Designing an antibody Fv against an MIT domain-containing protein from Saprolegniaceae

A helical surface that mixes charged and nonpolar side chains poses a chemical problem. Covering its nonpolar groups is favorable, but covering its charges strips them of water, a cost that a binder must repay with hydrogen bonds or salt bridges. The target here, an MIT domain-containing protein from Saprolegniaceae, presented such a surface, with glutamates and an arginine alongside phenylalanines and a methionine.

Target sequence: MNYGEAMTLVETAVAAEERGQYERAAQEYFMAASALQSAVQSESSPKIQQLLVVKAQQVEQWATNLFAWLAEGQPGAPPLRM

Starting antibody Fv: VH: EVQLVESGGGLVQPGGSLRLSCAASGFTFSKHIMNWVRQAPGKGLEWVANILRTENTPYYVDSVRGRFTISRDNAKNSLYLQMNSLRAEDTAVYYCARDGIKYGGGLIFVIEYWGQGTLVTVSS VL: DIQMTQSPSTLSASVGDRVTITCRASQSISNNLAWYQQKPRKAPKLLIYKASNLQSGVPSRFSGSGSGTEFTLTISSLQPDDFATYYCQQYSLFPWTFGGGTKVEIK

Predicted starting complex, target first:
Amino acid sequence: MNYGEAMTLVETAVAAEERGQYERAAQEYFMAASALQSAVQSESSPKIQQLLVVKAQQVEQWATNLFAWLAEGQPGAPPLRM
Amino acid sequence: EVQLVESGGGLVQPGGSLRLSCAASGFTFSKHIMNWVRQAPGKGLEWVANILRTENTPYYVDSVRGRFTISRDNAKNSLYLQMNSLRAEDTAVYYCARDGIKYGGGLIFVIEYWGQGTLVTVSS
Amino acid sequence: DIQMTQSPSTLSASVGDRVTITCRASQSISNNLAWYQQKPRKAPKLLIYKASNLQSGVPSRFSGSGSGTEFTLTISSLQPDDFATYYCQQYSLFPWTFGGGTKVEIK
């Protein structure tokens, strides 16, 4: 899977989150993070490889935060994407 | 104690249908992503489908898409698999399986608990 | 689909041996890998998650390592209870896929 395809998955997850579909968004973020990690293999630039790894870790953290919030019964506002 | 008990397996002709059930106890069923995993006799494991807790957006392995429908009834603590247009290659033990959602551990999609399985045999 | 290639398919070992089983993914799965143990006519049991984290109640002789595409399960000193079939499983991208299994047999 390449970078463009992985970012399409991220955008799908963001759209689901904006519609309030938080569990769907969390699952889609998790898959998007995995796709970003896979895209590292097709990238030849070490600088860009490192940016992809960082982005993948960030998107995976978004998934993890949403799942934790959902498991706790959605206390307060949804976690921010940081 | 977490328990998952599958039922509804049996012998069926090709093209036929079966409905599998999984009765869950010992945990809050509605808080977990549920899965079906199958194992053909003498073969390895194959993930079949999952279903989210609060949304009806299941994923399926390609070989069953359009023929199988995963569903759940949170009020009855039950997971289901409707299997239509059955083929010989669908012959397997079918396991009900629960995720391991835990904080801080990355267990969200990990299959933590398995039932004992129910055998589906598709044969003339 | 992400293909998981597991080796060896069969392994003969004696009690006390160090056993190593390998699993290769067809593309990077980061550390989203689990290991399962299955005994004849029993359901699989989770051993390792996130490539290296030991599930509660699993003996410390089991360990996992690796990331990306190459992973190992190690049993430091094989016990009679450990003769079983072992499966790796990726949970990075749908569909989730399993390795073909490694049967550990008594020598």

Residues were numbered sequentially along each chain, without an antibody numbering scheme. All structures and binding outcomes were computed predictions, and none was tested by experiment.

In the starting model, CDR-H2 faced target Glu23, Arg24 and Gln27, CDR-H3 covered the region around target Phe67, and CDR-L3 lay over target Phe30, Met31 and Ser34. Each mutant was made from and compared with the reference, meaning the best design so far, which at first was the starting Fv.

Mutant 1. Heavy-chain I33D reduced predicted binding. The CDR-H1 isoleucine had only grazed target Glu23, and the mutant could not be placed on the target with confidence. With so little contact to lose, the likelier cause was the arrival of one carboxylate near another.

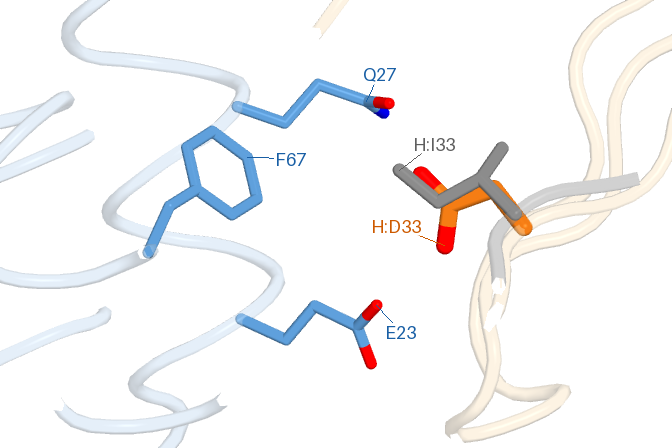
Heavy-chain I33D overlaid on the reference pose, with the old side chain gray, the new one orange, and target Glu23, Gln27 and Phe67 blue. The close-ups each come from a single predicted structure, whose polar contacts are dashed; the text follows the consensus of the predictions, so the two can differ.

Mutant 2. With heavy-chain R53D, the modelled interaction got weaker. This CDR-H2 arginine had formed a salt bridge and a backbone hydrogen bond with target Glu23 while resting against target Leu70. No reliable binding geometry emerged for the aspartate, which presumably replaced attraction with repulsion and was too short to reach the leucine.

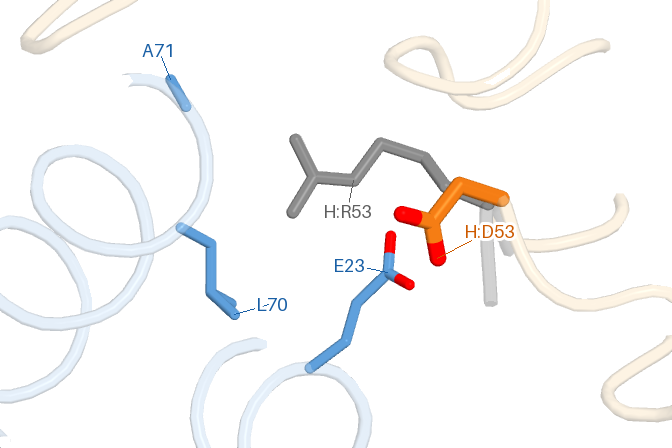
Heavy-chain R53D overlaid on the reference pose, with target Glu23, Leu70 and Ala71.

Mutant 3. Heavy-chain R53K, together with light-chain S30N, S92E and F94N, was predicted to impair binding. Lysine kept the positive charge facing target Glu23, though with fewer hydrogen-bond donors. In the light chain, Ser30 had skimmed target Gln37, Ser92 had hydrogen-bonded to target Ser34, and Phe94 had covered target Gln27 and Met31. The new contacts were uncertain, and no single edit could be blamed.

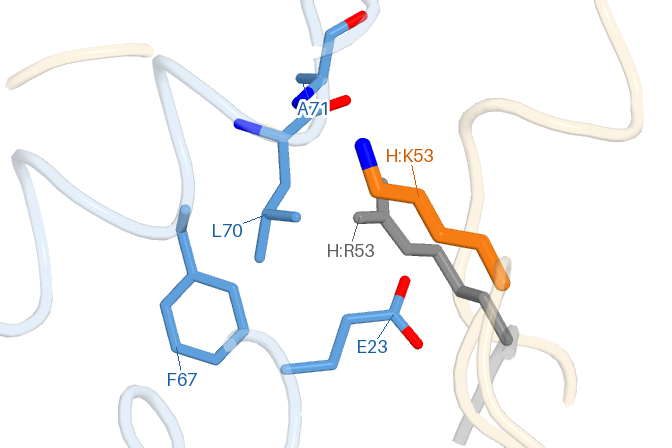
Heavy-chain R53K with target Glu23, Phe67, Leu70 and Ala71.

Mutant 4. Light-chain S92E alone was expected to reduce affinity. The CDR-L3 serine had bonded to target Ser34 through both backbone and side chain. The mutant gave no dependable complex, but a long, charged glutamate plausibly fitted poorly where a small hydroxyl had approached the helix.

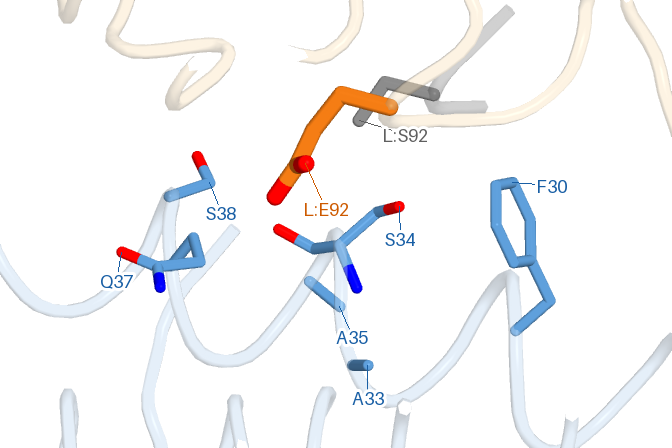
Light-chain S92E overlaid on the reference pose, with target Phe30, Ser34, Gln37 and Ser38.

Mutant 5. Predicted binding was reduced by heavy-chain I108P. The isoleucine had leaned on target Phe67, whereas the proline's contacts could not be established. Proline restricts the backbone and lacks an amide hydrogen, so it may have distorted CDR-H3.

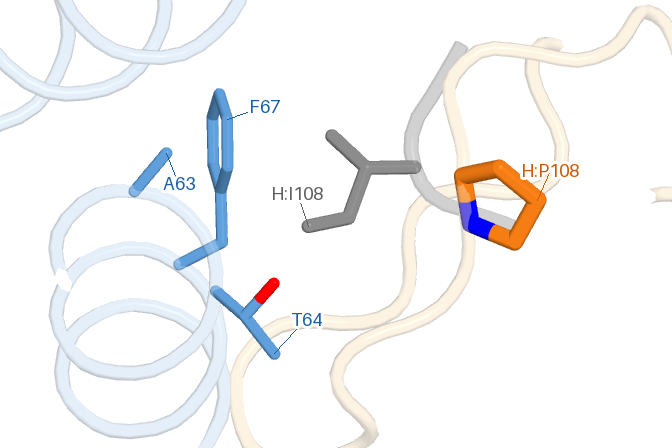
Heavy-chain I108P overlaid on the reference pose, with target Ala63, Thr64 and Phe67.

Mutant 6. Heavy-chain Y103F improved predicted binding. The CDR-H3 tyrosine had touched target Ala68 and Ala71, while the phenylalanine held no steady contact in this model. Elsewhere, heavy-chain Glu55 gained packing and a hydrogen bond to the backbone of target Glu23, despite their like charges, and light-chain Ser92 lost its backbone bond to target Ser34. Removing a hydroxyl may have suited the nonpolar surroundings, but the contacts did not clearly explain the gain. This mutant became the reference.

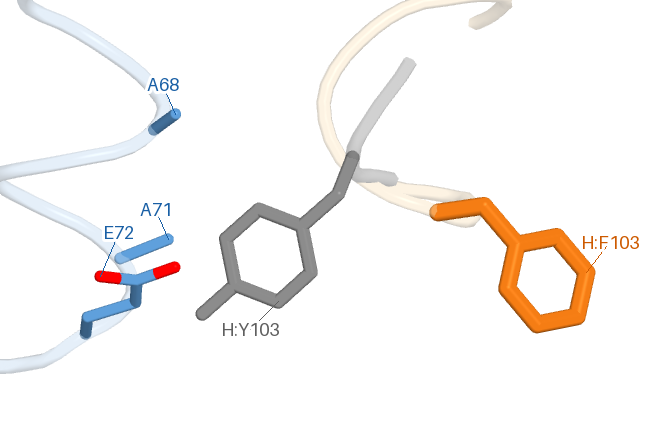
Heavy-chain Y103F with target Ala68, Ala71 and Glu72.

Mutant 7. Combining heavy-chain R53N, E55G and T57I with light-chain L93I made the modelled interaction much weaker. Heavy-chain Arg53 had paired with target Glu23, heavy-chain Glu55 had hydrogen-bonded to the backbone of target Tyr22, Glu23 and Arg24, and the threonine and leucine had touched target Arg24 and Met31, respectively. No trustworthy pose remained. Loss of the CDR-H2 polar network was a plausible cause, although no edit was isolated.

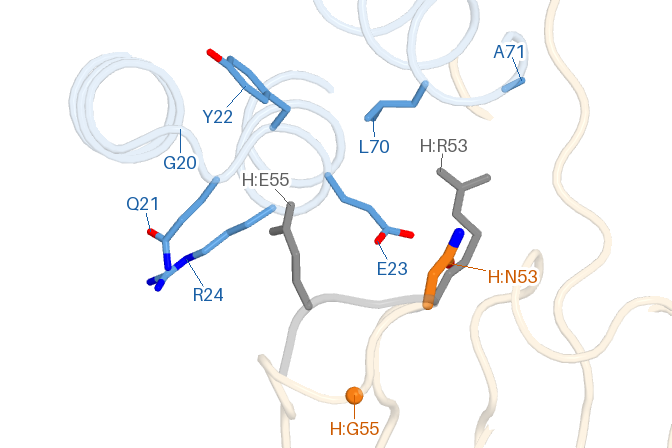
Heavy-chain E55G and R53N overlaid on the reference pose, with target Gln21, Tyr22, Glu23, Arg24 and Leu70.

Mutant 8. Heavy-chain Y59R, D99L and I108T, together with light-chain L93T, were expected to enhance affinity. In CDR-H2, Tyr59 had lain against target Gln27 and Met31 and hydrogen-bonded to target Glu28. Arginine instead formed a hydrogen bond with that glutamine and a salt bridge with that glutamate, although it approached the like charge of target Arg24. Heavy-chain position 99 made no steady contact before or after, heavy-chain Thr108 gave up the contact with target Phe67, and light-chain Thr93 kept the one with target Met31. Heavy-chain Ile33 and Arg53 also gained contacts with target Glu23 and Leu70, respectively. Credit could not be divided, and all four edits entered the reference.

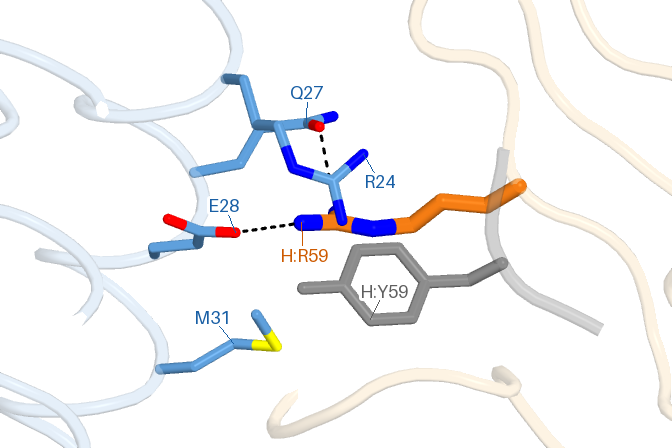
Heavy-chain Y59R with target Arg24, Gln27, Glu28 and Met31.

Mutant 9. Light-chain S28D was predicted to impair binding. The CDR-L1 serine had touched target Ser38 and Gln41, but aspartate retained only the glutamine contact. Across the interface, heavy-chain Arg53 and Glu55 lost packing against target Leu70 and Glu23, respectively. The added charge may have lacked a partner, or the whole Fv may have shifted.

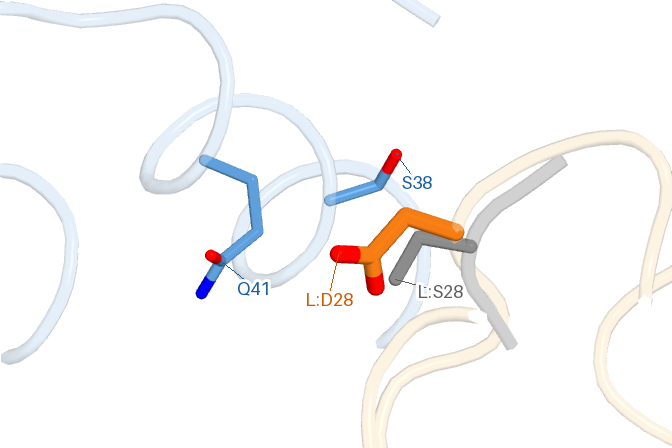
Light-chain S28D with target Ser38 and Gln41.

Mutant 10. Heavy-chain T54Q and R59K with light-chain S92N and T93D greatly reduced predicted binding. Heavy-chain Thr54 and light-chain Ser92 had been only marginal contacts in the reference, and the mutant's placement was unresolved. Lysine may have failed to reproduce arginine's bonds to target Gln27 and Glu28, or the aspartate may have been unfavorable beside nonpolar target Met31.

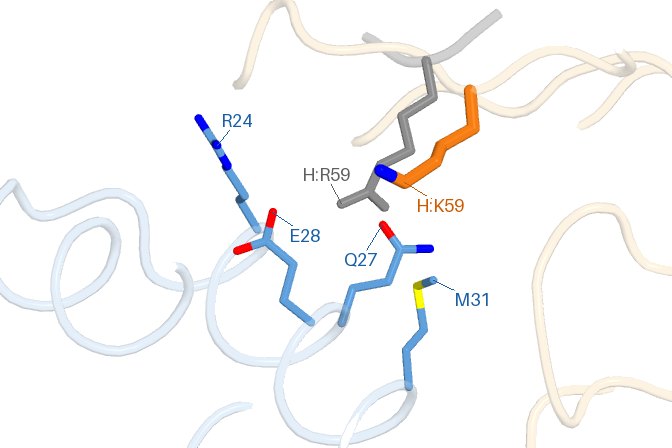
Heavy-chain R59K with target Arg24, Gln27, Glu28 and Met31.

Mutant 11. With heavy-chain P58W, G106N and L107K and light-chain K50N, the modelled interaction got far weaker. Leu107 in CDR-H3 had nestled among target Phe30, Ala63 and Phe67, with its backbone bonded to target Glu60, while the other replaced residues had hardly met the target. No credible complex was obtained. Placing a charge in that nonpolar patch was the most obvious suspect, though an unproven one.

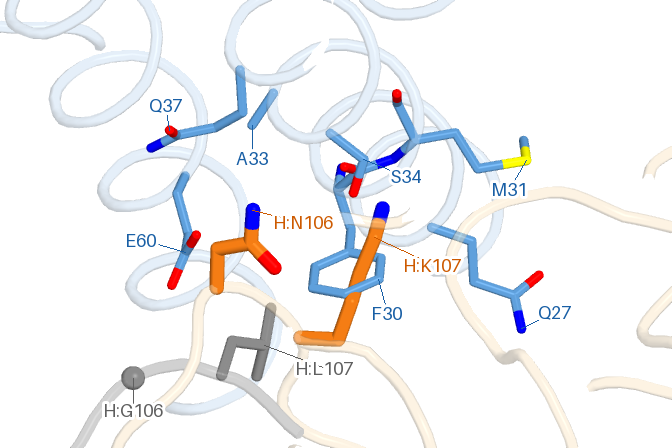
Heavy-chain L107K and G106N overlaid on the reference pose, with target Phe30, Ser34, Gln37 and Glu60.

Mutant 12. Heavy-chain P58N and L107F plus light-chain S28R and T93G were expected to reduce affinity sharply. The new contacts could not be assigned. Phenylalanine kept heavy-chain position 107 nonpolar, but its rigid ring may have fitted poorly beside target Phe30 and Phe67. The light-chain edits could equally have mattered, adding bulk and charge near target Ser38 and Gln41 and removing a side chain that had touched target Met31.

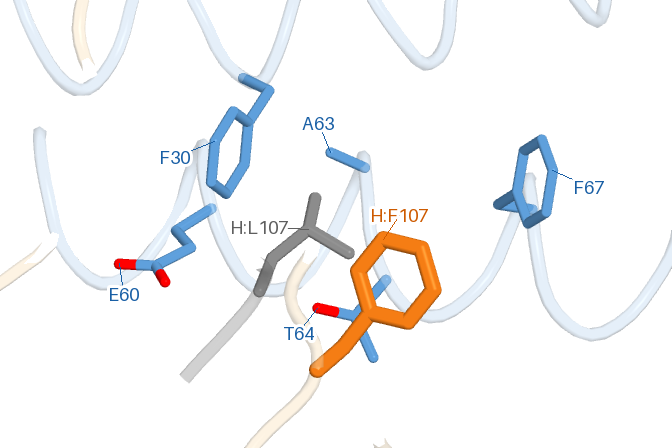
Heavy-chain L107F with target Phe30, Glu60, Ala63, Thr64 and Phe67.

Mutant 13. Heavy-chain L52D was predicted to impair binding severely. This CDR-H2 leucine had rested against target Glu23 and Arg24, and the mutant found no convincing pose. Charged side chains have nonpolar stems that a leucine can cover. Aspartate probably lost that packing and repelled the glutamate, even with an arginine close by.

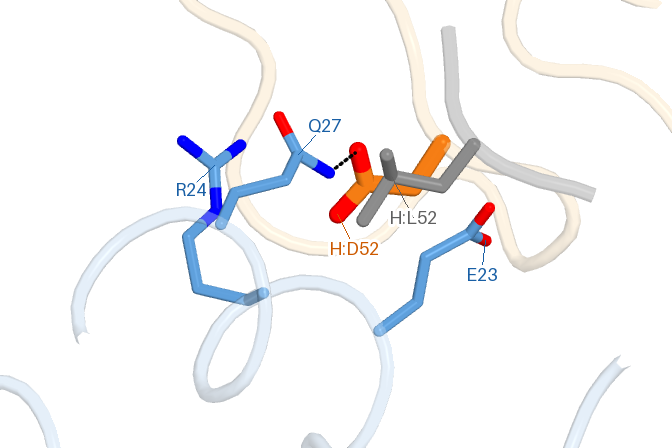
Heavy-chain L52D with target Glu23, Arg24 and Gln27.

Mutant 14. Heavy-chain R53D and E55R together made the modelled interaction much weaker. The pair preserved the net charge of CDR-H2 but put an acid where arginine had paired with target Glu23, and a hydrogen-bond donor where glutamate had accepted bonds from the target backbone. Although the new geometry was uncertain, the result suggested that the position of each charge mattered more than their sum.

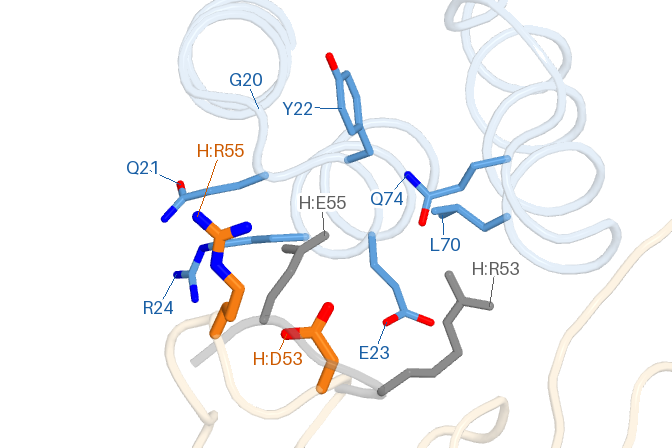
Heavy-chain E55R and R53D overlaid on the reference pose, with target Gln21, Tyr22, Glu23, Arg24 and Leu70.

Mutant 15. After heavy-chain I101V and L107H, predicted binding was greatly reduced. Both original CDR-H3 residues had touched target Phe67, and the leucine had also met target Phe30 and Ala63. The mutant could not be positioned reliably. A shorter valine and a more polar histidine presumably covered this patch less well, but their effects were not separated.

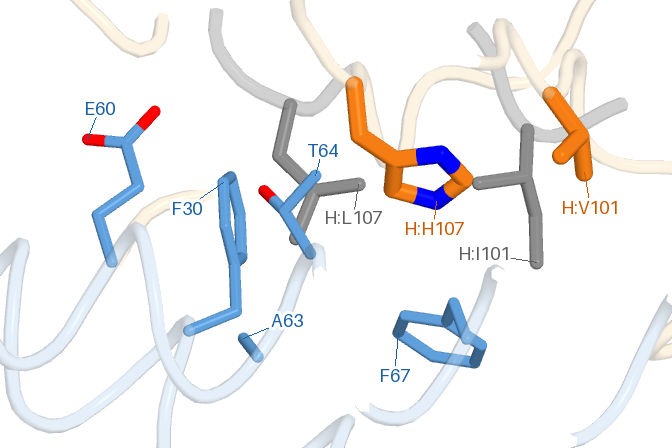
Heavy-chain L107H and I101V with target Phe30, Ala63 and Phe67.

Mutant 16. Heavy-chain L52A, T57S and G106V with light-chain F94M were expected to reduce affinity substantially. The first two edits shortened side chains that had lain against target Arg24, the third added bulk near target Glu60, and the last removed an aromatic ring from target Gln27 and Met31. Without a dependable model, cumulative loss of packing remained only a possible explanation.

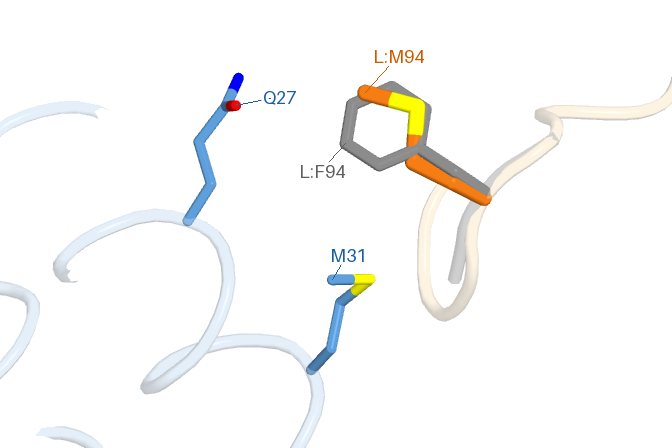
Light-chain F94M overlaid on the reference pose, with target Gln27 and Met31.

Mutant 17. Heavy-chain T57Y and R59Y made the modelled interaction much stronger. Tyr57 kept the threonine's packing against target Arg24, though not its backbone hydrogen bond. The restored Tyr59 lay against target Gln27 and Met31 and replaced the salt bridge to target Glu28 with a hydrogen bond. Heavy-chain Asn50 regained its bond to target Gln27, while heavy-chain Phe103 lost contact with target Thr64, and light-chain Asn32 with target Phe30 and Ser34. Target Arg24 may have benefited from gaining an aromatic neighbor and losing a positive one, but neither edit was tested alone. Both were kept.

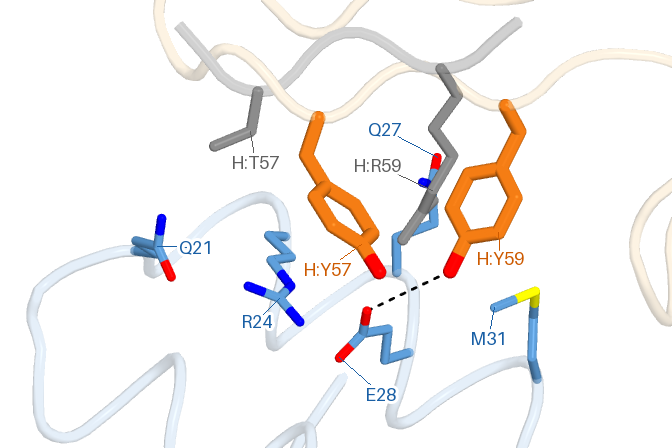
Heavy-chain R59Y and T57Y with target Gln21, Arg24, Gln27, Glu28 and Met31.

Mutant 17 was the best design overall, with a confidently modelled interface and predicted binding greatly improved over the start. It carried heavy-chain T57Y, D99L, Y103F and I108T and light-chain L93T, with heavy-chain position 59 back at its original tyrosine.

Final antibody Fv: VH: EVQLVESGGGLVQPGGSLRLSCAASGFTFSKHIMNWVRQAPGKGLEWVANILRTENYPYYVDSVRGRFTISRDNAKNSLYLQMNSLRAEDTAVYYCARLGIKFGGGLTFVIEYWGQGTLVTVSS VL: DIQMTQSPSTLSASVGDRVTITCRASQSISNNLAWYQQKPRKAPKLLIYKASNLQSGVPSRFSGSGSGTEFTLTISSLQPDDFATYYCQQYSTFPWTFGGGTKVEIK

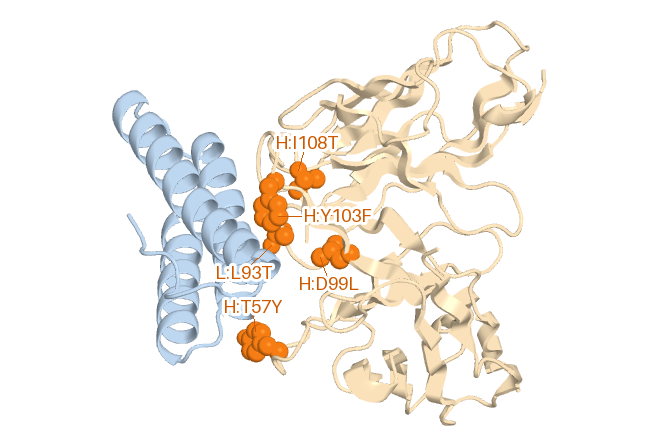
The whole final complex, with the target pale blue, the binder pale orange, and side chains that differ from the start as orange spheres.

Around target Glu23 and Arg24, the predictions favored a CDR-H2 that combined well-placed charges with packing. Heavy-chain Arg53 supplied the salt bridge, heavy-chain Glu55 accepted hydrogen bonds from the target backbone, and heavy-chain Leu52 and Tyr57 covered the side chains, helped by Ile33 from CDR-H1. At heavy-chain position 59, both arginine and tyrosine engaged target Gln27 and Glu28, and the paired tyrosines at 57 and 59 gave the best predicted binding.

Over target Phe30 and Phe67, the favored side chains were nonpolar or aromatic: heavy-chain Ile101, Phe103, Leu107 and Phe109, with light-chain Tyr91. Light-chain Phe94 covered target Gln27 and Met31, while small, neutral serines suited light-chain positions 28 and 92.

The predictions disfavored acids at heavy-chain positions 33, 52 and 53 or light-chain positions 28 and 92, and proline at heavy-chain position 108. Every replacement of heavy-chain Leu107 also accompanied a large predicted loss, although always alongside other edits.